# Side-chain changes in a minibinder against amicyanin

The starting design was a 74-residue minibinder that laid three β-strands against loops of amicyanin from Rhizobium grahamii.

Target sequence: MLMRHRWSIMVFVLALSAAPAQAQTITVTIEKMMFTPAEVTAGPGDTVEWVNKDIFAHTATVDGSFEVIIPPGKSASIEFKGSRSVDYYCRFHPNMKGRIATPGGDG

Starting design: EDIIKIVREYVKKLSKFIDGLQIYFNVDDNGKITVDFVYEKDGKWKLFSVTFPADDNYEKELREAFKKFLKEVQ

Here is the predicted structure of the unmutated complex.
């Protein structure tokens, strides 16, 4: 009975797994009456957090949509639910403006 | 009578019910004054707002705004 040596070709399969999409926390710093960065990117389900380093209270306000009060020296956040980019402002200081943009644009 | 005297009078009354207060005044293009009372009560920050015309009655309207706010937090 003849035994034959067999060559085994080892095929290395690189499995590319897409990591599950995770909700992110995007941080905006408030200092010296300014939102920094002035524009951030967030998608639905992401959290946007404002960290207020001023001694003044501020808001992030989108008329008809949301208003987040950010107390002096504290933080506040929302879950961003919009599918479109929005411009927001502080209603206590209306010249303070910021923007939440969506990934890939919204048209 | 100036705005500071009105504020000091009502802050004394409010101190029994709230722990922190910031007051913001803004005048819009339509000649309306908005007074935003940003206050702390029971460990939470809240907002109470009153809007009125910027006319000769503004001191009376400001007192009425404080009276409304005082009722809100009692």
């Amino acid at each position: 009975m003849l035994m034959r040596h067999r060559w085994s070709i080892m095929v290395f399969v690189l499995a590319l797994s897409a990591a599950p999409a995770q909700a992110q926390t995007i941080t905006v710093t408030i200092e010296k009456m300014m939102f920094t960065p002035a524009e951030v990117t967030a998608g639905p389900g992401d959290t946007v957090e404002w960290v207020n380093k001023d001694i003044f209270a501020h808001t992030a306000t989108v008329d008809g949509s949301f208003e987040v009060i950010i107390p002096p020296g504290k933080s506040a956040s929302i879950e961003f639910k919009g599918s479109r980019s929005v411009d927001y402002y502080c209603r206590f200081h209306p010249n303070m403006k910021g923007r939440i943009a969506t990934p890939g644009g919204d048209g | 009578e100036d705005i500071i005297k009105i504020v000091r009078e009502y802050v004394k009354k409010l101190s029994k019910f709230i722990d922190g207060l910031q007051i913001y005044f803004n005048v819009d293009d339509n000649g309306k004054i908005t007074v935003d009372f940003v206050y702390e009560k029971d460990g939470k920050w809240k907002l109470f707002s009153v809007t009125f015309p910027a006319d000769d009655n503004y001191e009376k309207e400001l007192r009425e705004a404080f009276k409304k706010f005082l009722k809100e937090v009692q």

Binder strand 1 presented Gln22, Tyr24 and Asn26, all hydrogen-bonded to the target's backbone. Strand 2 supplied Asp36 and Val38, and strand 3 supplied Trp45, Leu47 and Ser49. Several of these converged on target Phe92. All structures and binding outcomes described here were computed, and none was measured.

## Val38 to Leu

This change was predicted to leave the binder much less able to bind. Val38 had rested against target Ala57 and Phe92, and the variant had no reliable pose, suggesting that leucine was too large for that space.

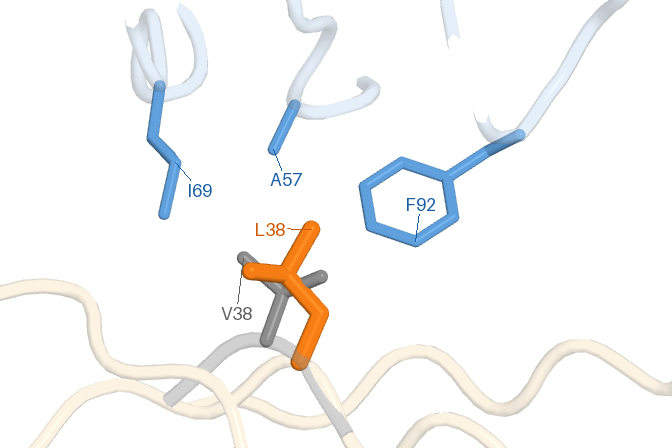
Val38 to Leu, with the old side chain gray, the new one orange, and target Ala57, Ile69 and Phe92 blue. Here and below, any dashes link polar atoms that lie close in one sampled model; only those that persist from model to model count as bonds in the text.

## Tyr24 to Phe and Leu47 to Lys

Compared with the working design, still the starting sequence, this variant showed a large loss of predicted affinity. Tyr24 had contacted target Ala57, Phe92 and His93, and Leu47 had touched target Arg91 and Phe92. No dependable complex emerged. Lysine may have been repelled by the arginine, but this variant alone could not separate the changes.

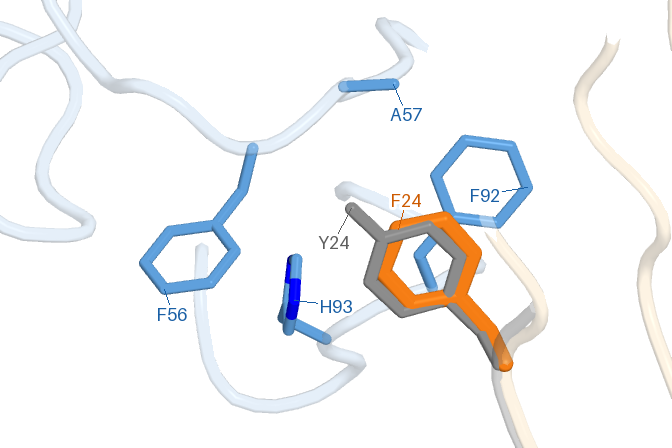
Tyr24 to Phe, overlaid on the earlier pose, with target Ala57, Phe92 and His93.

## Gln22 to Glu and Leu47 to Ile

This variant was expected to bind far less avidly, and its placement was uncertain. Gln22 had hydrogen-bonded to the backbone of target Ile55 and Ala57, and glutamate lacks its amide donor. Isoleucine may also have fitted target Arg91 and Phe92 less well.

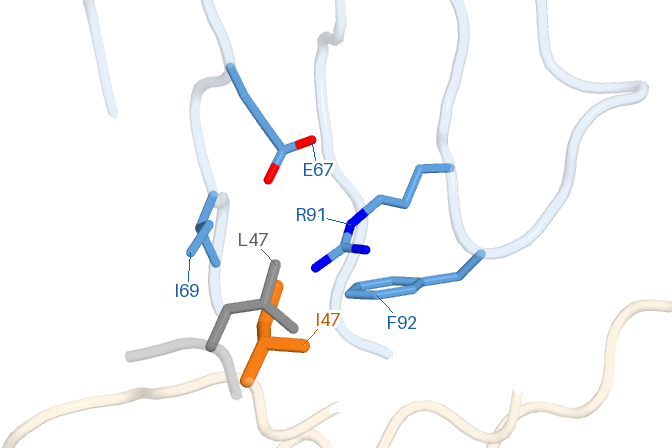
Leu47 to Ile beside target Ile69, Arg91 and Phe92.

## Asn26 to Glu

The prediction for Asn26 to Glu was a much worse binder, with no settled pose. Asn26 had hydrogen-bonded to the backbone of target Phe92 and touched Pro94. A longer, charged side chain probably could not reproduce that bond.

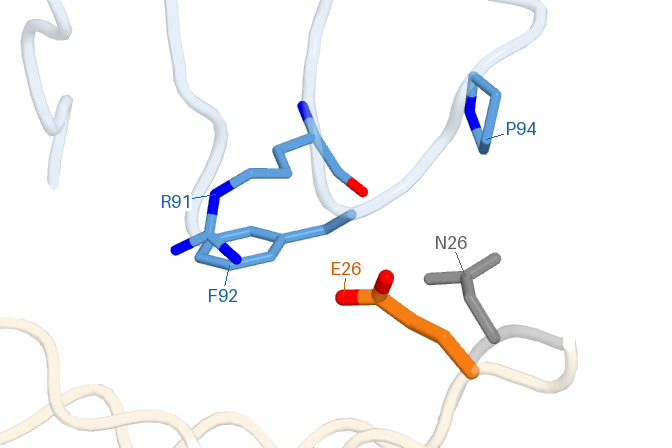
Asn26 to Glu near target Arg91, Phe92 and Pro94.

## Trp45 to Ile

Isoleucine was predicted to leave the binder far less able to bind. The broad ring of Trp45 had lain against target Pro71 and Pro72, and without it the binder could not be placed reliably. Prolines stack well on aromatic faces, which may explain the loss.

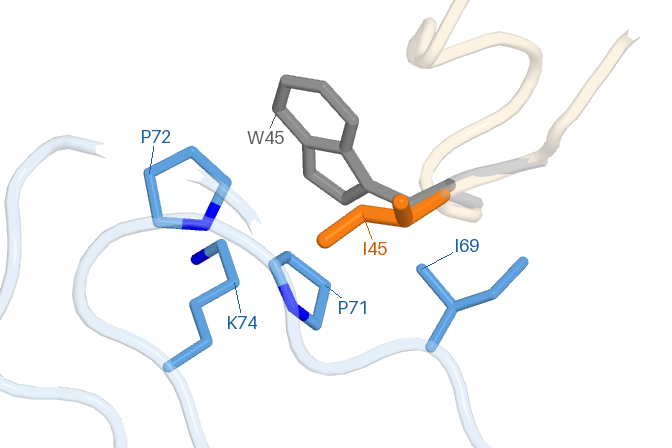
Trp45 to Ile, overlaid on the earlier pose, with target Pro71 and Pro72.

## Tyr24 to Phe

In comparison to the working design, the binder carrying only Tyr24 to Phe showed a gain in predicted affinity. It lost the hydrogen bond to the backbone of target Ala57 but kept its ring against Phe92 and His93. The bond may not have repaid the cost of taking the hydroxyl out of water. The result also implicated Lys47 in the earlier paired loss. Phe24 was carried forward into the working design.

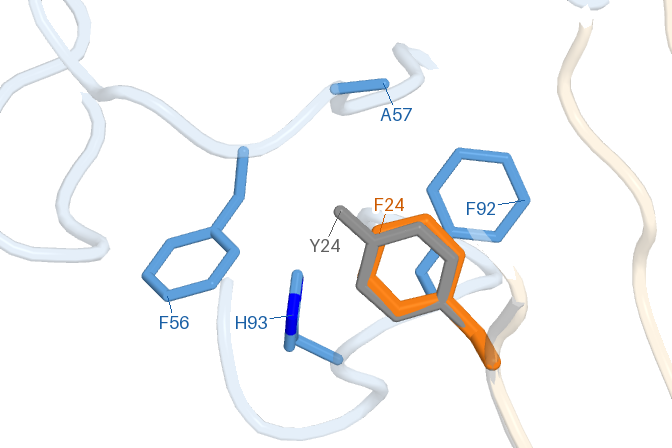
Tyr24 to Phe among target Phe56, Ala57, Phe92 and His93.

## Gln22 to Ala and Trp45 to Phe

This pair was expected to bind much less avidly than the new working design and gave no trustworthy pose. Alanine could not make glutamine's bonds to target Ile55 and Ala57, while phenylalanine offered target Pro71 and Pro72 a smaller ring. Either change could have been responsible.

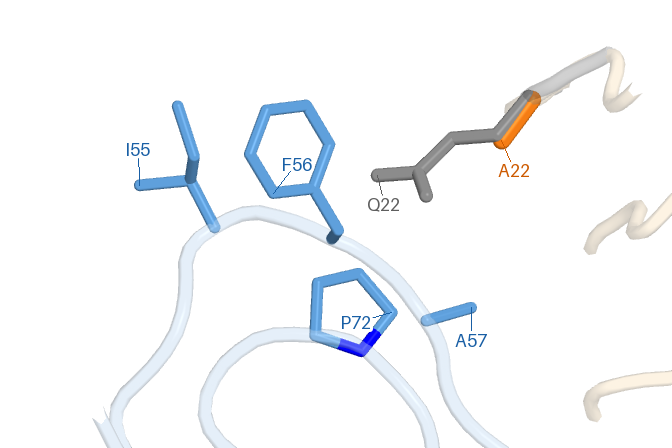
Gln22 to Ala, overlaid on the earlier pose, with target Ile55, Phe56 and Ala57.

## Leu47 to Gln

Leu47 to Gln was modelled as a worse binder. Gln47 still touched target Phe92 but exchanged contact with Arg91 for Ile69, and binder Phe24 gained contact with target Ala57. These additions apparently did not make up for leucine's nonpolar packing.

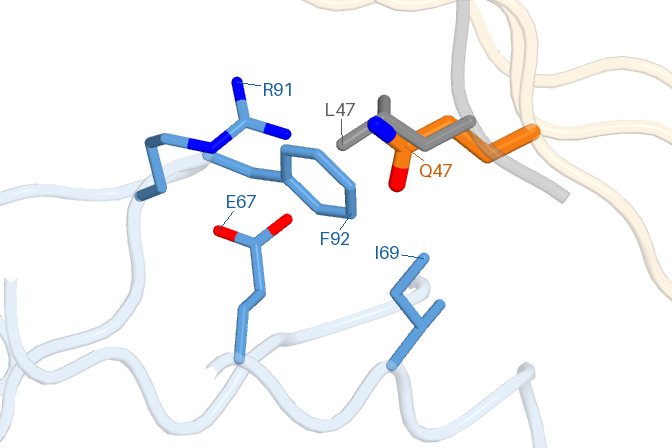
Leu47 to Gln beside target Ile69, Arg91 and Phe92.

## Asp36 to Glu

This change was predicted to leave the binder much less able to bind. Asp36 had formed a salt bridge with target Arg91 and touched Phe92. Glutamate kept the charge yet yielded no reliable complex, suggesting that side-chain length mattered.

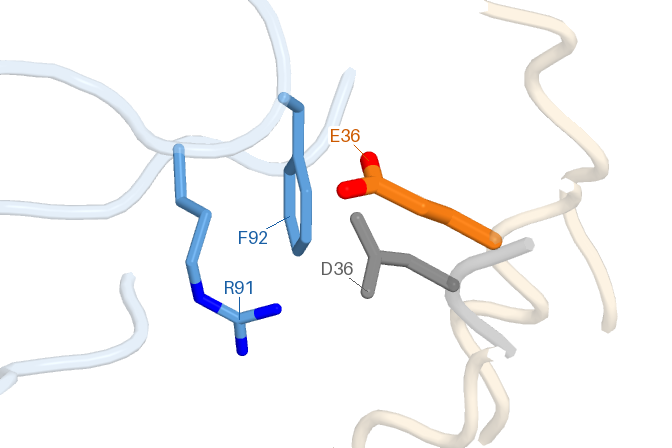
Asp36 to Glu with target Arg91 and Phe92.

## Phe24 to Met and Lys46 to Arg

Relative to the working design, this variant showed a large loss of computed affinity. Met24 reached target Phe92 but not His93, and binder Asn26 lost contact with target Pro94. Binder residue 46 only grazed target Ile69 before and after, so the missing ring was the likelier cause, though it was not isolated.

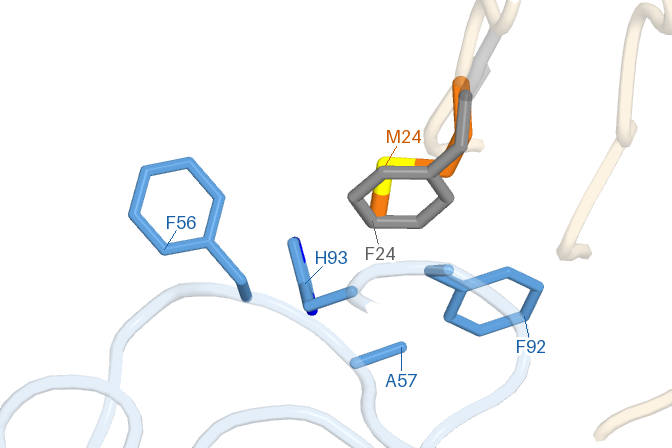
Phe24 to Met among target Phe56, Ala57, Phe92 and His93.

## Phe24 to Arg and Asn26 to Gln

This variant was expected to bind far less avidly, and its position was unresolved. Arginine put a charge where a ring had met target Phe92 and His93, and glutamine lengthened the side chain that had bonded to the Phe92 backbone. Both may have contributed.

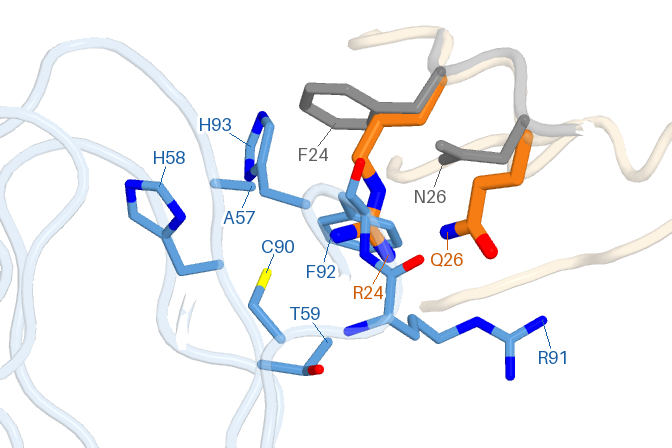
Phe24 to Arg and Asn26 to Gln, overlaid on the earlier pose, with target Ala57, Arg91, Phe92 and His93.

## Asp36 to Gln and Glu40 to Gln

The prediction for this pair was a much worse binder, without a dependable pose. Binder Glu40 had made no lasting target contact, so losing the salt bridge from Asp36 to target Arg91 was a plausible but unproven explanation.

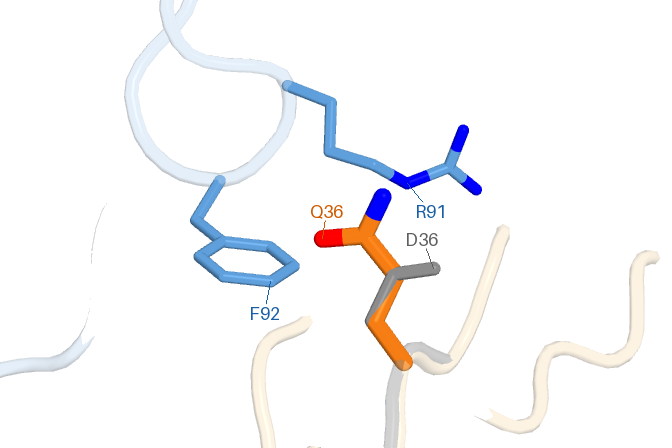
Asp36 to Gln, overlaid on the earlier pose, with target Arg91 and Phe92.

## Asn26 to Met

Methionine was predicted to leave the binder less able to bind. It kept contact with target Pro94 but lost the bond to the Phe92 backbone, and binder Phe24 no longer touched target His93. The loss was milder than with glutamate, perhaps because a neutral chain could still lean on the proline.

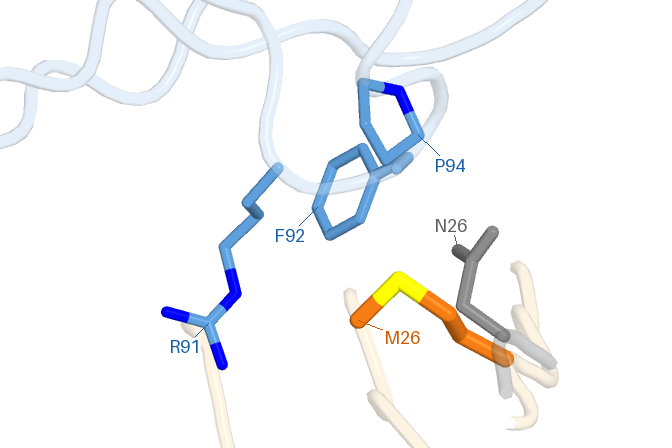
Asn26 to Met near target Arg91, Phe92 and Pro94.

## Asp36 to Pro

Against the working design, this variant showed a large drop in predicted affinity and could not be positioned with confidence. Proline removed the charge that had paired with target Arg91 and may also have distorted binder strand 2.

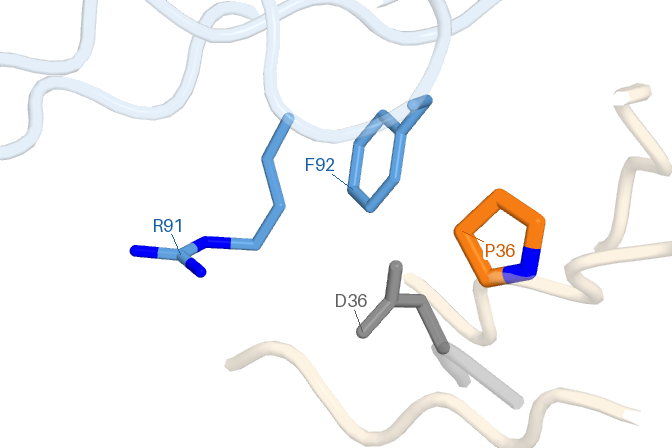
Asp36 to Pro with target Arg91 and Phe92.

## Gln22 to Arg

The arginine variant was expected to bind much less avidly. Gln22 had lain against target Phe56 while bonding to the backbone on either side. No reliable arrangement remained, possibly because arginine was too long for that loop.

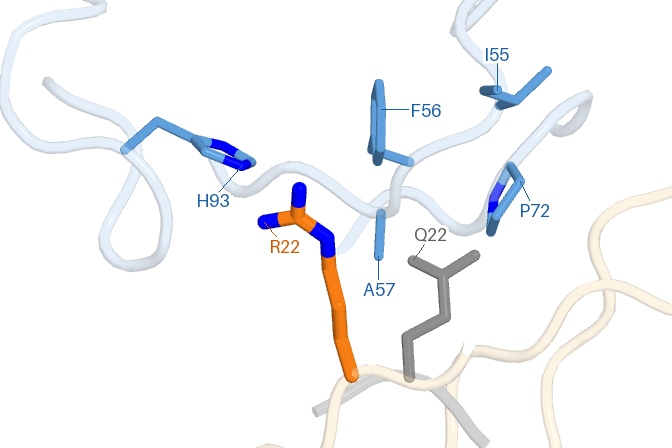
Gln22 to Arg beside target Ile55, Phe56 and Ala57.

## Phe24 to Leu

Phe24 to Leu was modelled as a much worse binder, with no clear placement. Leucine is nonpolar but lacks the flat ring that had met target Phe92 and His93, so hydrophobicity alone appeared insufficient.

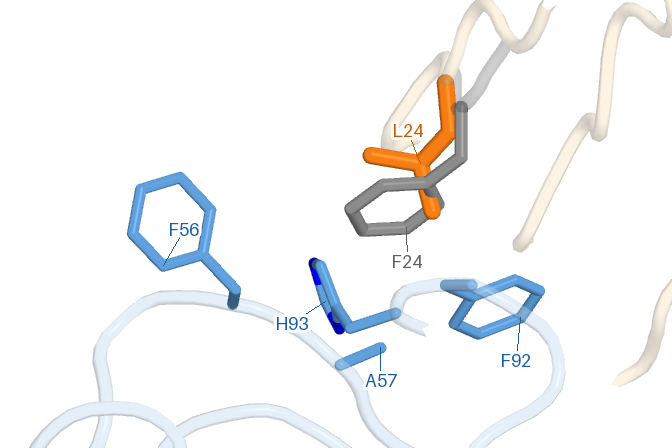
Phe24 to Leu among target Phe56, Ala57, Phe92 and His93.

## Trp45 to Leu and Lys46 to Leu

Together these changes were predicted to leave the binder far less able to bind, and the pose was uncertain. Trp45 had covered target Pro71 and Pro72, whereas Lys46 had only brushed target Ile69. The result resembled that of Trp45 to Ile, although Leu46 may have contributed.

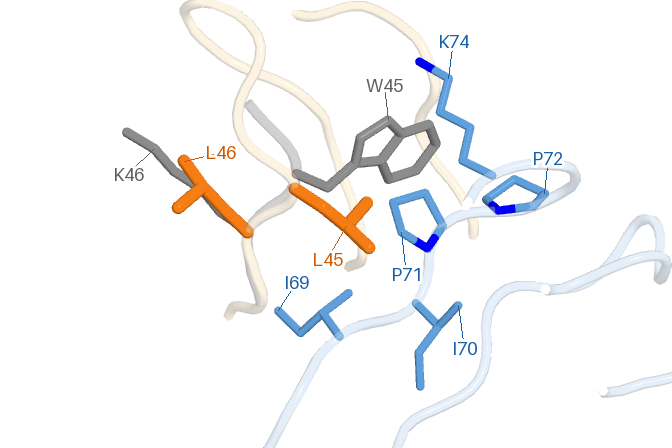
Trp45 to Leu and Lys46 to Leu, overlaid on the earlier pose, with target Ile69, Pro71 and Pro72.

## Phe24 to His

Compared with the working design, the histidine variant showed a large loss of computed affinity and gave no convincing complex. Its smaller, more polar ring probably suited target Phe92 and His93 less well than the six-membered ring of phenylalanine or tyrosine.

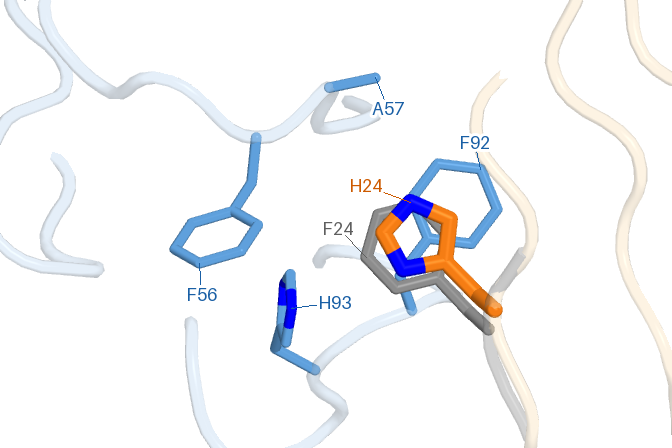
Phe24 to His among target Phe56, Ala57, Phe92 and His93.

## Phe37 to Ala and Glu59 to Pro

This variant was expected to bind more avidly than the working design. Neither binder position, 37 in strand 2 or 59 in helix 2, held a steady target contact before or after. The contacts therefore did not explain the gain, and neither change could be credited alone. Both were carried forward.

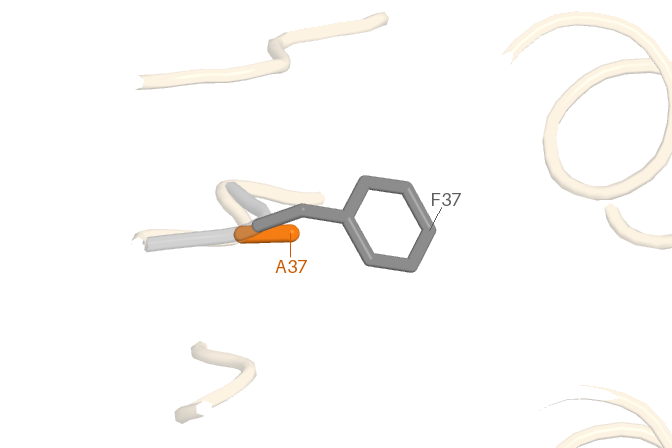
Phe37 to Ala, with no target residue close enough to be drawn.

## The final design and what the predictions favored

The best design overall combined Tyr24 to Phe, Phe37 to Ala and Glu59 to Pro. It had a confidently modelled interface and was predicted to bind far better than the start.

Final design: EDIIKIVREYVKKLSKFIDGLQIFFNVDDNGKITVDAVYEKDGKWKLFSVTFPADDNYPKELREAFKKFLKEVQ

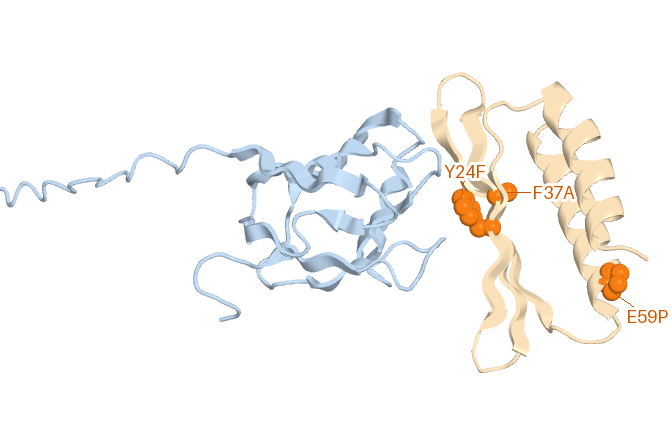
The final complex, with the target pale blue, the binder pale orange and the side chains that differ from the start as orange spheres.

The predictions favored a binder that surrounded target Phe92 with closely fitted nonpolar groups: phenylalanine at 24, a compact valine at 38 and leucine at 47. Beside these, they favored tryptophan at 45 over target Pro71 and Pro72, and the neutral amides of Gln22 and Asn26 for bonding to the target's loop backbone. Target Arg91 was best served by the short acid of binder Asp36, alongside a hydrogen bond from binder Ser49, which was never varied.

They argued against extra length at binder positions 36 and 38, charge at 22 or 26, polar groups at 47, proline at 36, and aliphatic replacements for the rings at 24 and 45. At 24, even histidine was a poor substitute for a plain phenyl ring.